The target is a plasmid stabilization protein from Polaribacter.

Target sequence: MRIVWNQNALDSLDKNINHLKKNWSTDVLVNFLDIVDEKVELLKTYPEMGIICEFKPIFRQLVITKHITLFYEVETDEIYLHLFWLNFSDSLELQMLLS

Starting nanobody, numbered sequentially rather than by an antibody scheme: QVQLVESGGALVQPGGSLRLSCAASGFAVSSGNFRWYRQAPGKEREWVAGMWGRSAFISYEDSVKGRFTISRDDARNTVYLQMNSLKPEDTAVYYCNVKYGSNYWGQGTQVTVSS

A model of the two together, with the target as the first chain:
């Protein structure tokens, strides 16, 4: 299966990177990116490992860290990464970004 | 045996360019998550750039964004750091680092940008 990064996924990853740069050490940032790589690679083998998103069931949710969740979609030959979301943030914004 | 060997460090004038190499052995570079770090005298080691090759993701420290480019040559099993528009504050020992199960480090290569 092929991984496709949509623009919202790229933008939200960059937002999380900038947050980590400001508030945490470089080691925390690098470890986070290693985890993103590991989990995204696992999706190629286990595309349905994330749980179904209840409010928009075309999406699945995969926990990256206890603070960050990846929303993604499985198609026939491709996995579309849609959003890296900071957990416990504004739920109205989440619903808007996934609409 | 995983090994990384950096090369290409030199003395260069401000505004100049330099390409660092990190030759890897014991694994394919496409299988590792590569980073460049640097450490200036009396300062903490700082992250410069990273390449997460399997997920096709690259990221840069803000101060080098637009000037430095990380790249990979799978045939030569080597990772590069192209450094353009060099400034005196880029003077440091540059280290290649890979996460491949464990973390592995090279011995470093000295870059000096003299004003």
């Amino acid at each position: 299966m092929r991984i496709v990064w949509n623009q919202n996924a790229l933008d939200s990853l960059d937002k999380n990177i900038n947050h980590l740069k400001k508030n945490w050490s470089t080691d925390v940032l690098v470890n986070f990116l290693d985890i993103v790589d590991e989990k995204v690679e696992l999706l190629k083998t286990y595309p349905e490992m994330g749980i179904i998103c209840e409010f928009k069931p075309i999406f699945r949710q995969l926990v990256i860290t206890k603070h960050i969740t990846l929303f993604y979609e499985v198609e026939t030959d491709e996995i579309y990464l849609h959003l890296f979301w900071l957990n416990f943030s504004d739920s109205l914004e989440l619903q808007m970004l996934l609409s | 045996q995983v090994q990384l060997v950096e090369s290409g460090g030199a003395l260069v004038q401000p505004g100049g360019s330099l390409r660092l190499s990190c030759a890897a052995s014991g694994f394919a570079v496409s299988s590792g998550n590569f980073r460049w770090y640097r450490q200036a005298p009396g300062k903490e080691r700082e992250w410069v750039a990273g390449m997460w090759g399997r997920s096709a993701f690259i990221s840069y420290e803000d101060s080098v964004k637009g000037r430095f480019t990380i790249s990979r040559d799978d045939a030569r099993n080597t990772v590069y750091l192209q450094m353009n528009s060099l400034k005196p504050e880029d003077t440091a020992v540059y280290y290649c680092n890979v996460k491949y199960g464990s973390n592995y480090w090279g011995q470093g290569t000295q870059v000096t940008v003299s004003s």

All structures and outcomes here are computed predictions, with no binding measurements behind them.

The first candidate carries p.Arg35Leu in CDR1 and ranks about level with its parent, the starting nanobody. Binder Arg35 rests against target Val30 and forms a salt bridge with target Asp34. Leucine keeps only the Val30 contact, while binder Phe57 picks up target Val36. Nonpolar packing may compensate for the lost charge pair, but with no net gain, arginine stays.

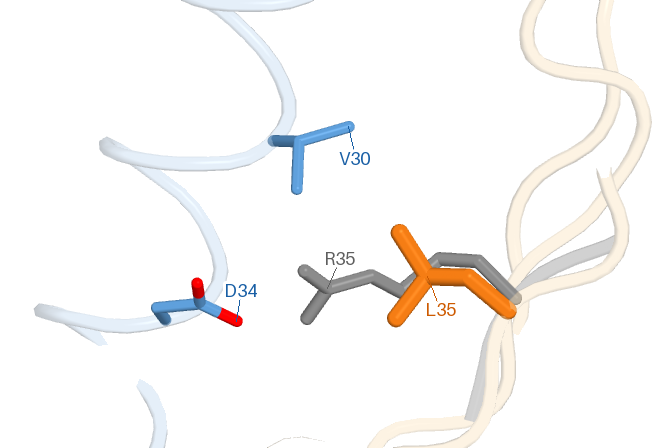
The p.Arg35Leu replacement beside target Val30 and Asp34, with the old side chain in gray, the new one in orange and target residues in blue. Throughout, dashed lines are the polar contacts of just the one model drawn; a bond that most other predictions lack is treated as absent in the text.

In CDR3, p.Lys99Asp underperforms the parent in silico. Binder Lys99 lies against target Asp34, whereas the aspartate candidate cannot be placed on the target with confidence. Turning a positive charge into a negative one beside a carboxylate plausibly trades attraction for repulsion. The lysine is kept.

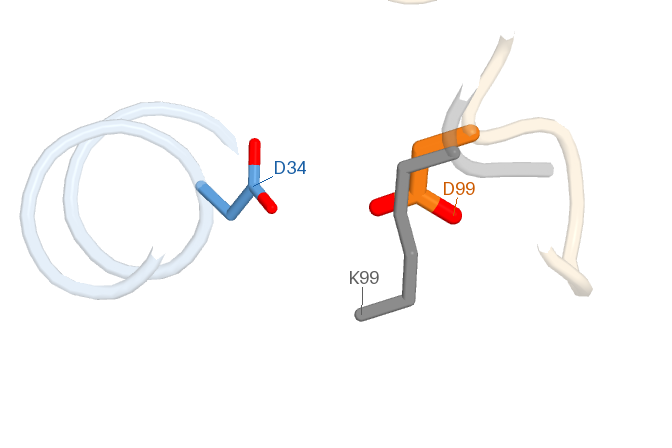
Binder position 99 with p.Lys99Asp, next to target Asp34.

With p.Trp52Asp in CDR2, the nanobody is expected to be a far weaker binder. The parent's Trp52 covers Leu33 and Asp37 on a target helix and hydrogen-bonds to target Asp34. No reliable pose emerges with aspartate, which probably fails to replace either the broad ring or its hydrogen-bond donor and also brings negative charge to an acidic patch. The candidate is dropped.

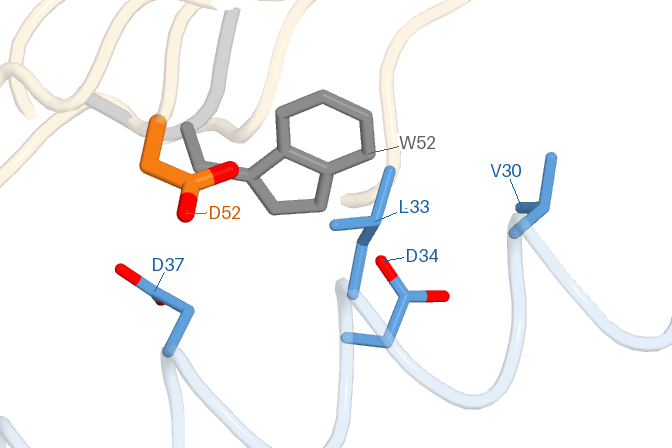
The p.Trp52Asp replacement among target Val30, Leu33, Asp34 and Asp37.

A positive residue at the same position, p.Trp52Lys, ranks far worse than the parent. Lysine could in principle pair with target Asp34 or Asp37, yet the model finds no convincing arrangement for the complex. Complementary charge seems a poor substitute for a rigid indole that both packs and donates a hydrogen bond, and Trp52 remains.

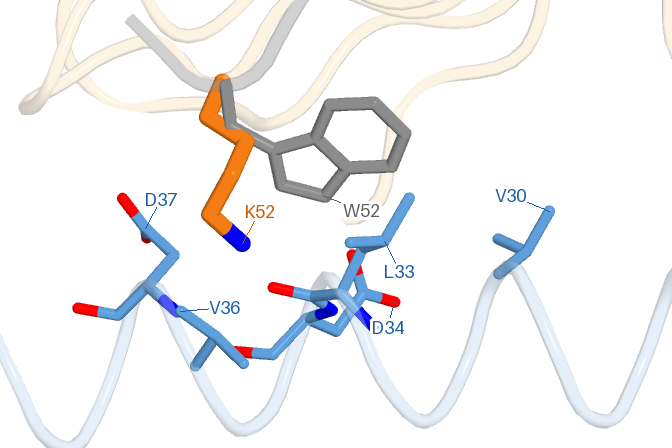
The p.Trp52Lys candidate laid onto the parent's pose, with target Val30, Leu33, Asp34, Val36 and Asp37.

The CDR2 replacement p.Arg54Asn ranks better and becomes the new parent. Binder Arg54 lies along target Asp37 and Glu41, with a salt bridge to Asp37, while asparagine only grazes Asp37. The contacts do not explain this gain, though it suggests that a modelled salt bridge need not be a net benefit.

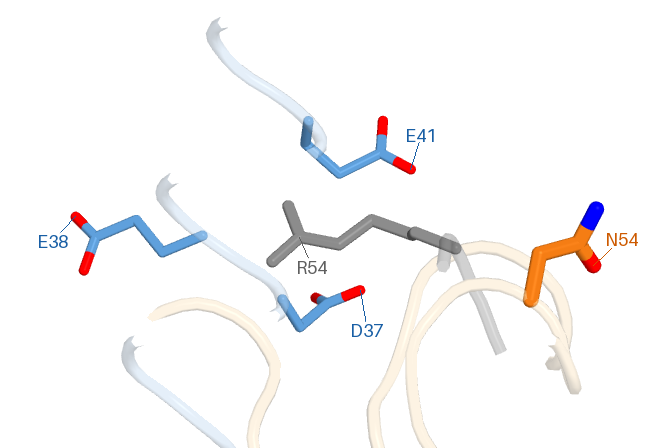
The p.Arg54Asn replacement near target Asp37, Glu38 and Glu41.

On this parent, p.Arg35Tyr is computed to be strongly unfavorable and is discarded. The binder gives up its salt bridge to target Asp34, and its placement becomes uncertain. Since leucine loses the same bridge at no evident cost in the starting design, the likelier problem is fitting a bulky, rigid ring at this position.

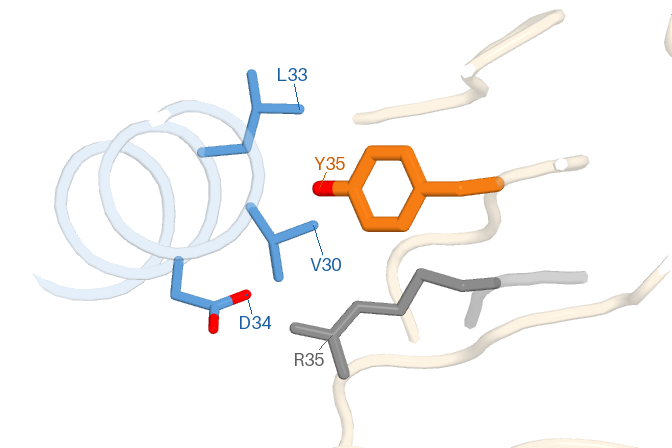
Binder position 35 with p.Arg35Tyr, alongside target Val30, Leu33 and Asp34.

Combining p.Arg35Asn in CDR1 with p.Gly53Arg in CDR2 gives a candidate that is much less likely to bind, by the model. In the parent, Arg35 pairs with target Asp34 and the Gly53 backbone hydrogen-bonds to target Asp37. The candidate has no dependable pose. A short polar residue at 35 may offer neither arginine's reach nor leucine's packing, or arginine may be hard to accommodate at 53. The two effects cannot be separated, and neither replacement is kept.

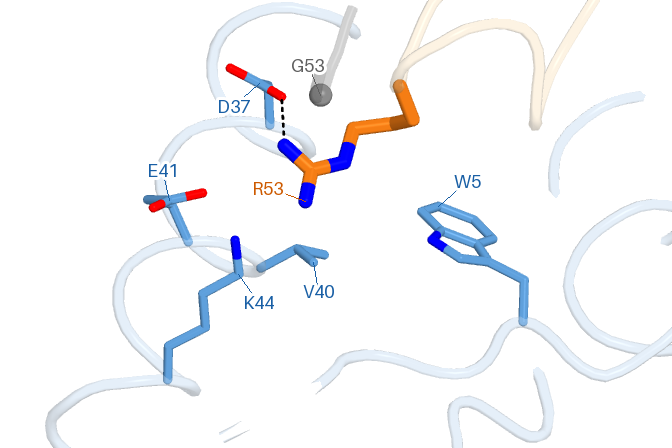
The p.Gly53Arg replacement with target Trp5, Asp37, Val40, Glu41 and Lys44.

Further along CDR2, p.Phe57Ile outperforms the parent in silico and is carried forward with Asn54. In the parent, Phe57 sits against a hydrophobic patch formed by target Trp5, on a strand, and the target's helical residues Leu13, Leu33 and Val36. Isoleucine retains all of these but Val36. The patch evidently does not require an aromatic partner, and a smaller, branched side chain may fit it more comfortably.

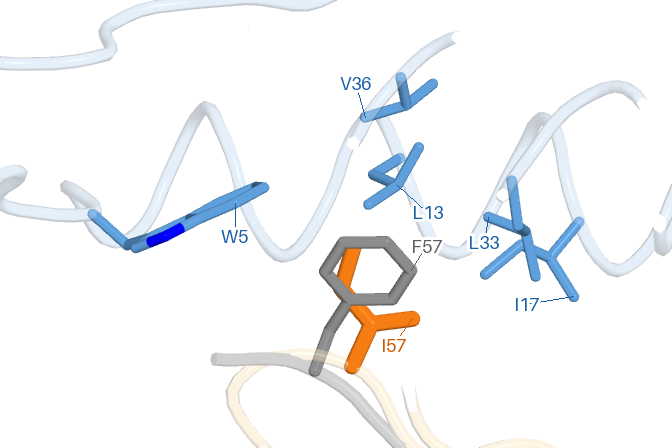
The p.Phe57Ile replacement among target Trp5, Leu13, Ile17, Leu33 and Val36.

The candidate bearing p.Lys99Tyr in CDR3 ranks far worse and is set aside. Tyrosine leans on target Asp34 just as lysine does, so the contacts alone do not account for the drop. Both aspartate and tyrosine remove a positive charge from binder position 99, which suggests that lysine helps through general attraction to the acidic helix.

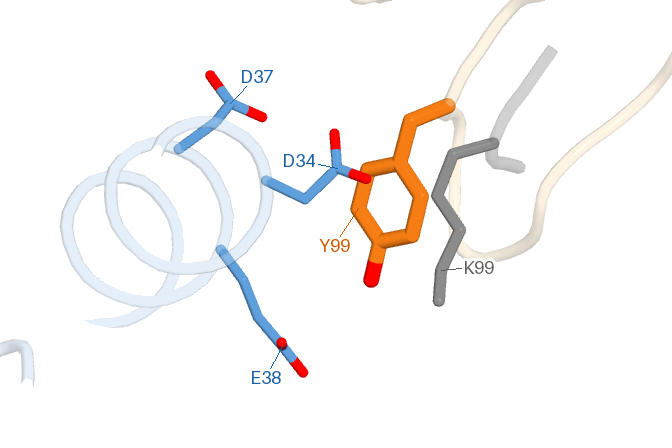
Binder position 99 with p.Lys99Tyr, near target Asp34, Asp37 and Glu38.

Adding a methyl group to CDR2 through p.Gly53Ala leaves the ranking essentially unchanged. The hydrogen bond to target Asp37 comes from the binder's backbone, and alanine preserves it without adding contacts. The loop appears not to depend on glycine's flexibility here, but the parent keeps Gly53.

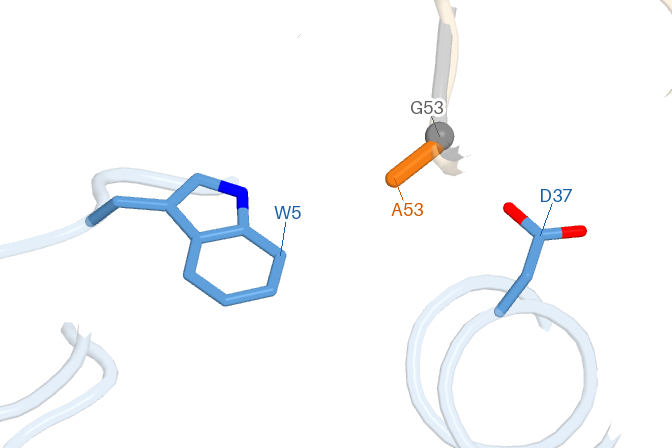
The p.Gly53Ala replacement beside target Trp5 and Asp37.

The adjacent CDR2 replacements p.Ser55Gly and p.Ala56Val yield what is expected to be a stronger binder, and both pass into the parent. At binder position 55, neither the outgoing serine nor glycine holds a consistent contact with the target. At 56, alanine and valine both meet target Trp5. Valine may cover more of that ring, and glycine may let the loop turn more easily, but neither can be credited alone.

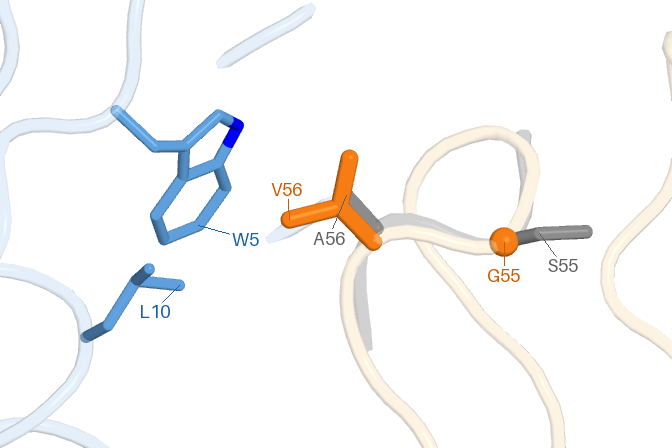
The p.Ser55Gly and p.Ala56Val replacements with target Trp5 and Leu10.

Next, p.Trp52Arg underperforms in silico by a wide margin and is rejected. In this parent, Trp52 spans target Val30, Leu33 and Asp34 and still hydrogen-bonds to Asp34. Arginine offers a flat, positively charged group that can donate hydrogen bonds, yet gives no trustworthy pose. As with aspartate and lysine, the missing feature is probably tryptophan's large nonpolar face.

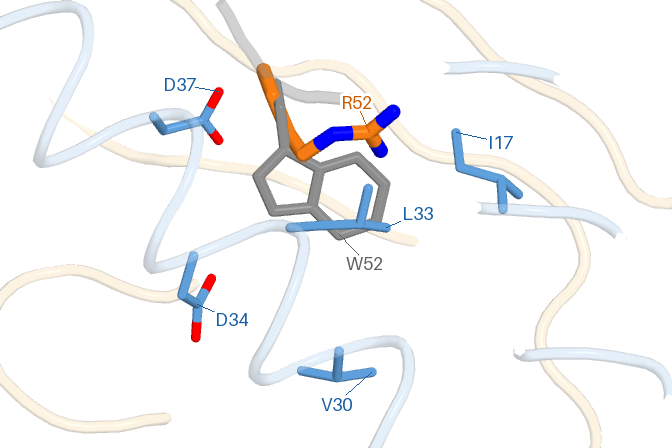
The p.Trp52Arg replacement among target Ile17, Val30, Leu33, Asp34 and Asp37.

Pairing p.Asn33Arg in CDR1 with p.Trp52Lys in CDR2 is computed to be highly unfavorable, so the parent stands. Binder Asn33 normally touches and hydrogen-bonds to target Asp37, on the same helix that the binder's Trp52 covers. With both replaced, the model cannot settle on a binding mode. Lysine at 52 is very damaging by itself in the starting design, so this result says little about arginine at 33.

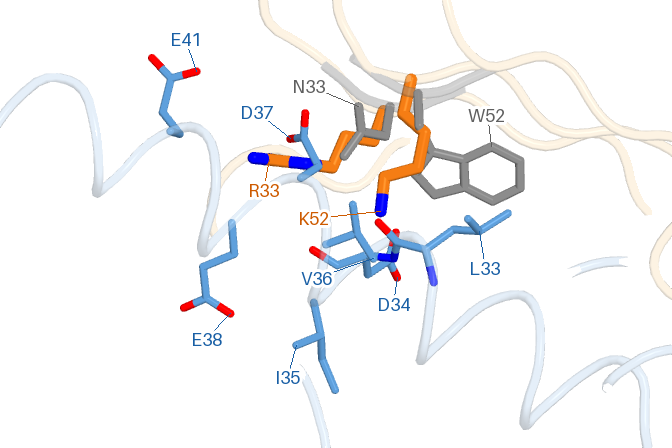
The candidate with p.Asn33Arg and p.Trp52Lys laid onto the parent's pose, showing target Leu33 through Glu38 and Glu41.

A candidate with both p.Asn33Phe and p.Gly53Ser is, by the model, far less likely to bind. The parent hydrogen-bonds to target Asp37 from both positions, while the candidate's pose is too uncertain to interpret. Phenylalanine puts a large ring with no hydrogen-bond donor beside a carboxylate, which is a plausible cause, although serine's share is unknown. Both replacements are left behind.

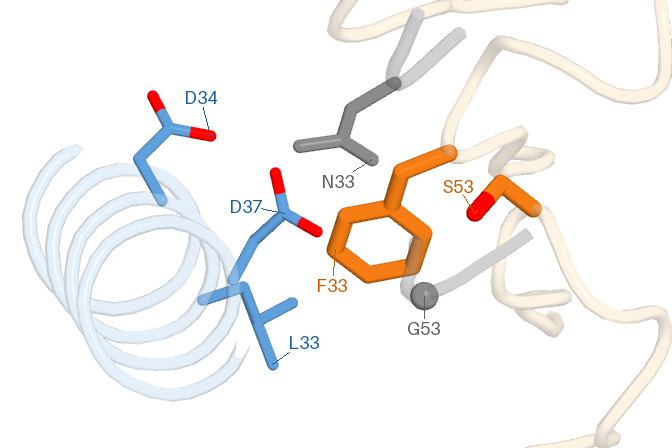
The p.Asn33Phe and p.Gly53Ser replacements near target Leu33, Asp34 and Asp37.

Together, p.Arg35His and p.Val56Ile rank worse than the parent and are not adopted. Histidine only brushes target Val30 and Asp34, losing arginine's salt bridge, while isoleucine maintains valine's contact with target Trp5. Elsewhere, binder Trp52 gains contact with target Asp37, and binder Lys99 forms a salt bridge with target Asp34, without making up the difference. Histidine may engage the helix too loosely, or isoleucine may be too large for its site, and the pair leaves that open.

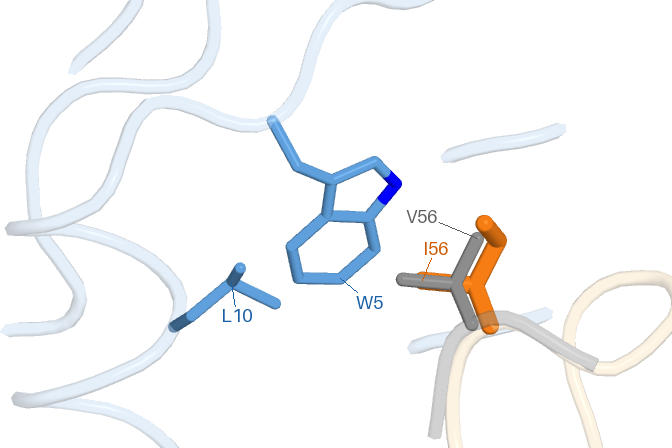
The p.Val56Ile replacement beside target Trp5 and Leu10.

The CDR2 replacement p.Gly53Leu is computed to be roughly neutral. Leucine preserves the backbone hydrogen bond to target Asp37 and adds packing against target Trp5, Asp37 and Val40. Meanwhile, binder Asn33 shifts its hydrogen bond from target Asp37 to Asp34, and binder Ile57 loses touch with target Trp5. These rearrangements may cancel the benefit of the new packing, and glycine is retained.

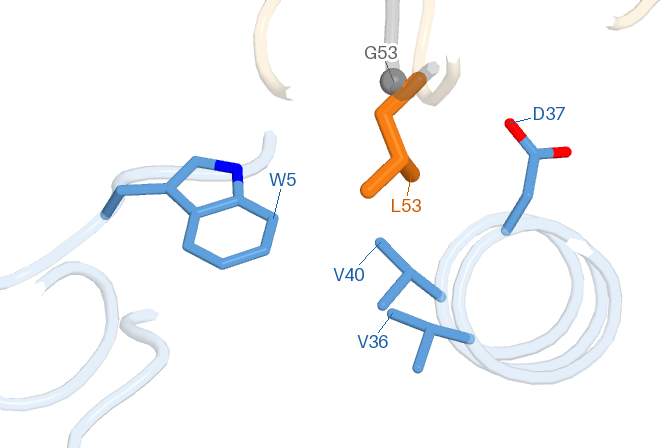
The p.Gly53Leu replacement among target Trp5, Val36, Asp37 and Val40.

The best design overall carries p.Arg54Asn, p.Ser55Gly, p.Ala56Val and p.Phe57Ile, all in CDR2. It ranks far better than the starting nanobody, and its interface is predicted with moderate confidence.

Final sequence: QVQLVESGGALVQPGGSLRLSCAASGFAVSSGNFRWYRQAPGKEREWVAGMWGNGVIISYEDSVKGRFTISRDDARNTVYLQMNSLKPEDTAVYYCNVKYGSNYWGQGTQVTVSS

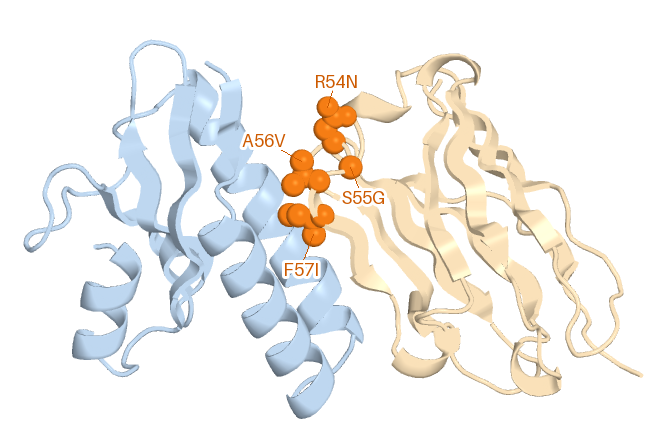
The whole final complex, with the target in pale blue, the binder in pale orange and the side chains that differ from the start as orange spheres.

Against this target, the predictions favor a binder that serves both the nonpolar and the acidic side chains of the helix bearing target Val30, Leu33, Asp34 and Asp37. The clearest preference is for tryptophan at binder position 52, where it supplies packing and a hydrogen bond at once. Near target Asp34, lysine is favored at binder position 99, while 35 accepts arginine or, at least in the starting design, leucine. Target Asp37 takes hydrogen bonds from binder Asn33, which is never replaced alone, and from the binder backbone at 53, where glycine, alanine and leucine rank alike.

The predicted gains lie further along the binder's CDR2: asparagine over arginine at 54, glycine and valine as a pair at 55 and 56, and isoleucine at 57. This sets compact, branched hydrophobic side chains against the patch of target Trp5, Leu13 and Leu33. In the binder framework, Trp47 covers target Thr26, Leu29 and Val30, while the Tyr60 backbone and Asp62 engage target Lys21, which also lies near the like charge of binder Lys65. These framework positions are untested, so their preferences are unknown.

The predictions argue against charged residues at binder position 52, aspartate or tyrosine at 99, and tyrosine at 35. They also give no support to adding positive charge simply because the helix is acidic. They favor keeping the central tryptophan and its polar neighbors while refining the fit of CDR2 around the target's hydrophobic patch.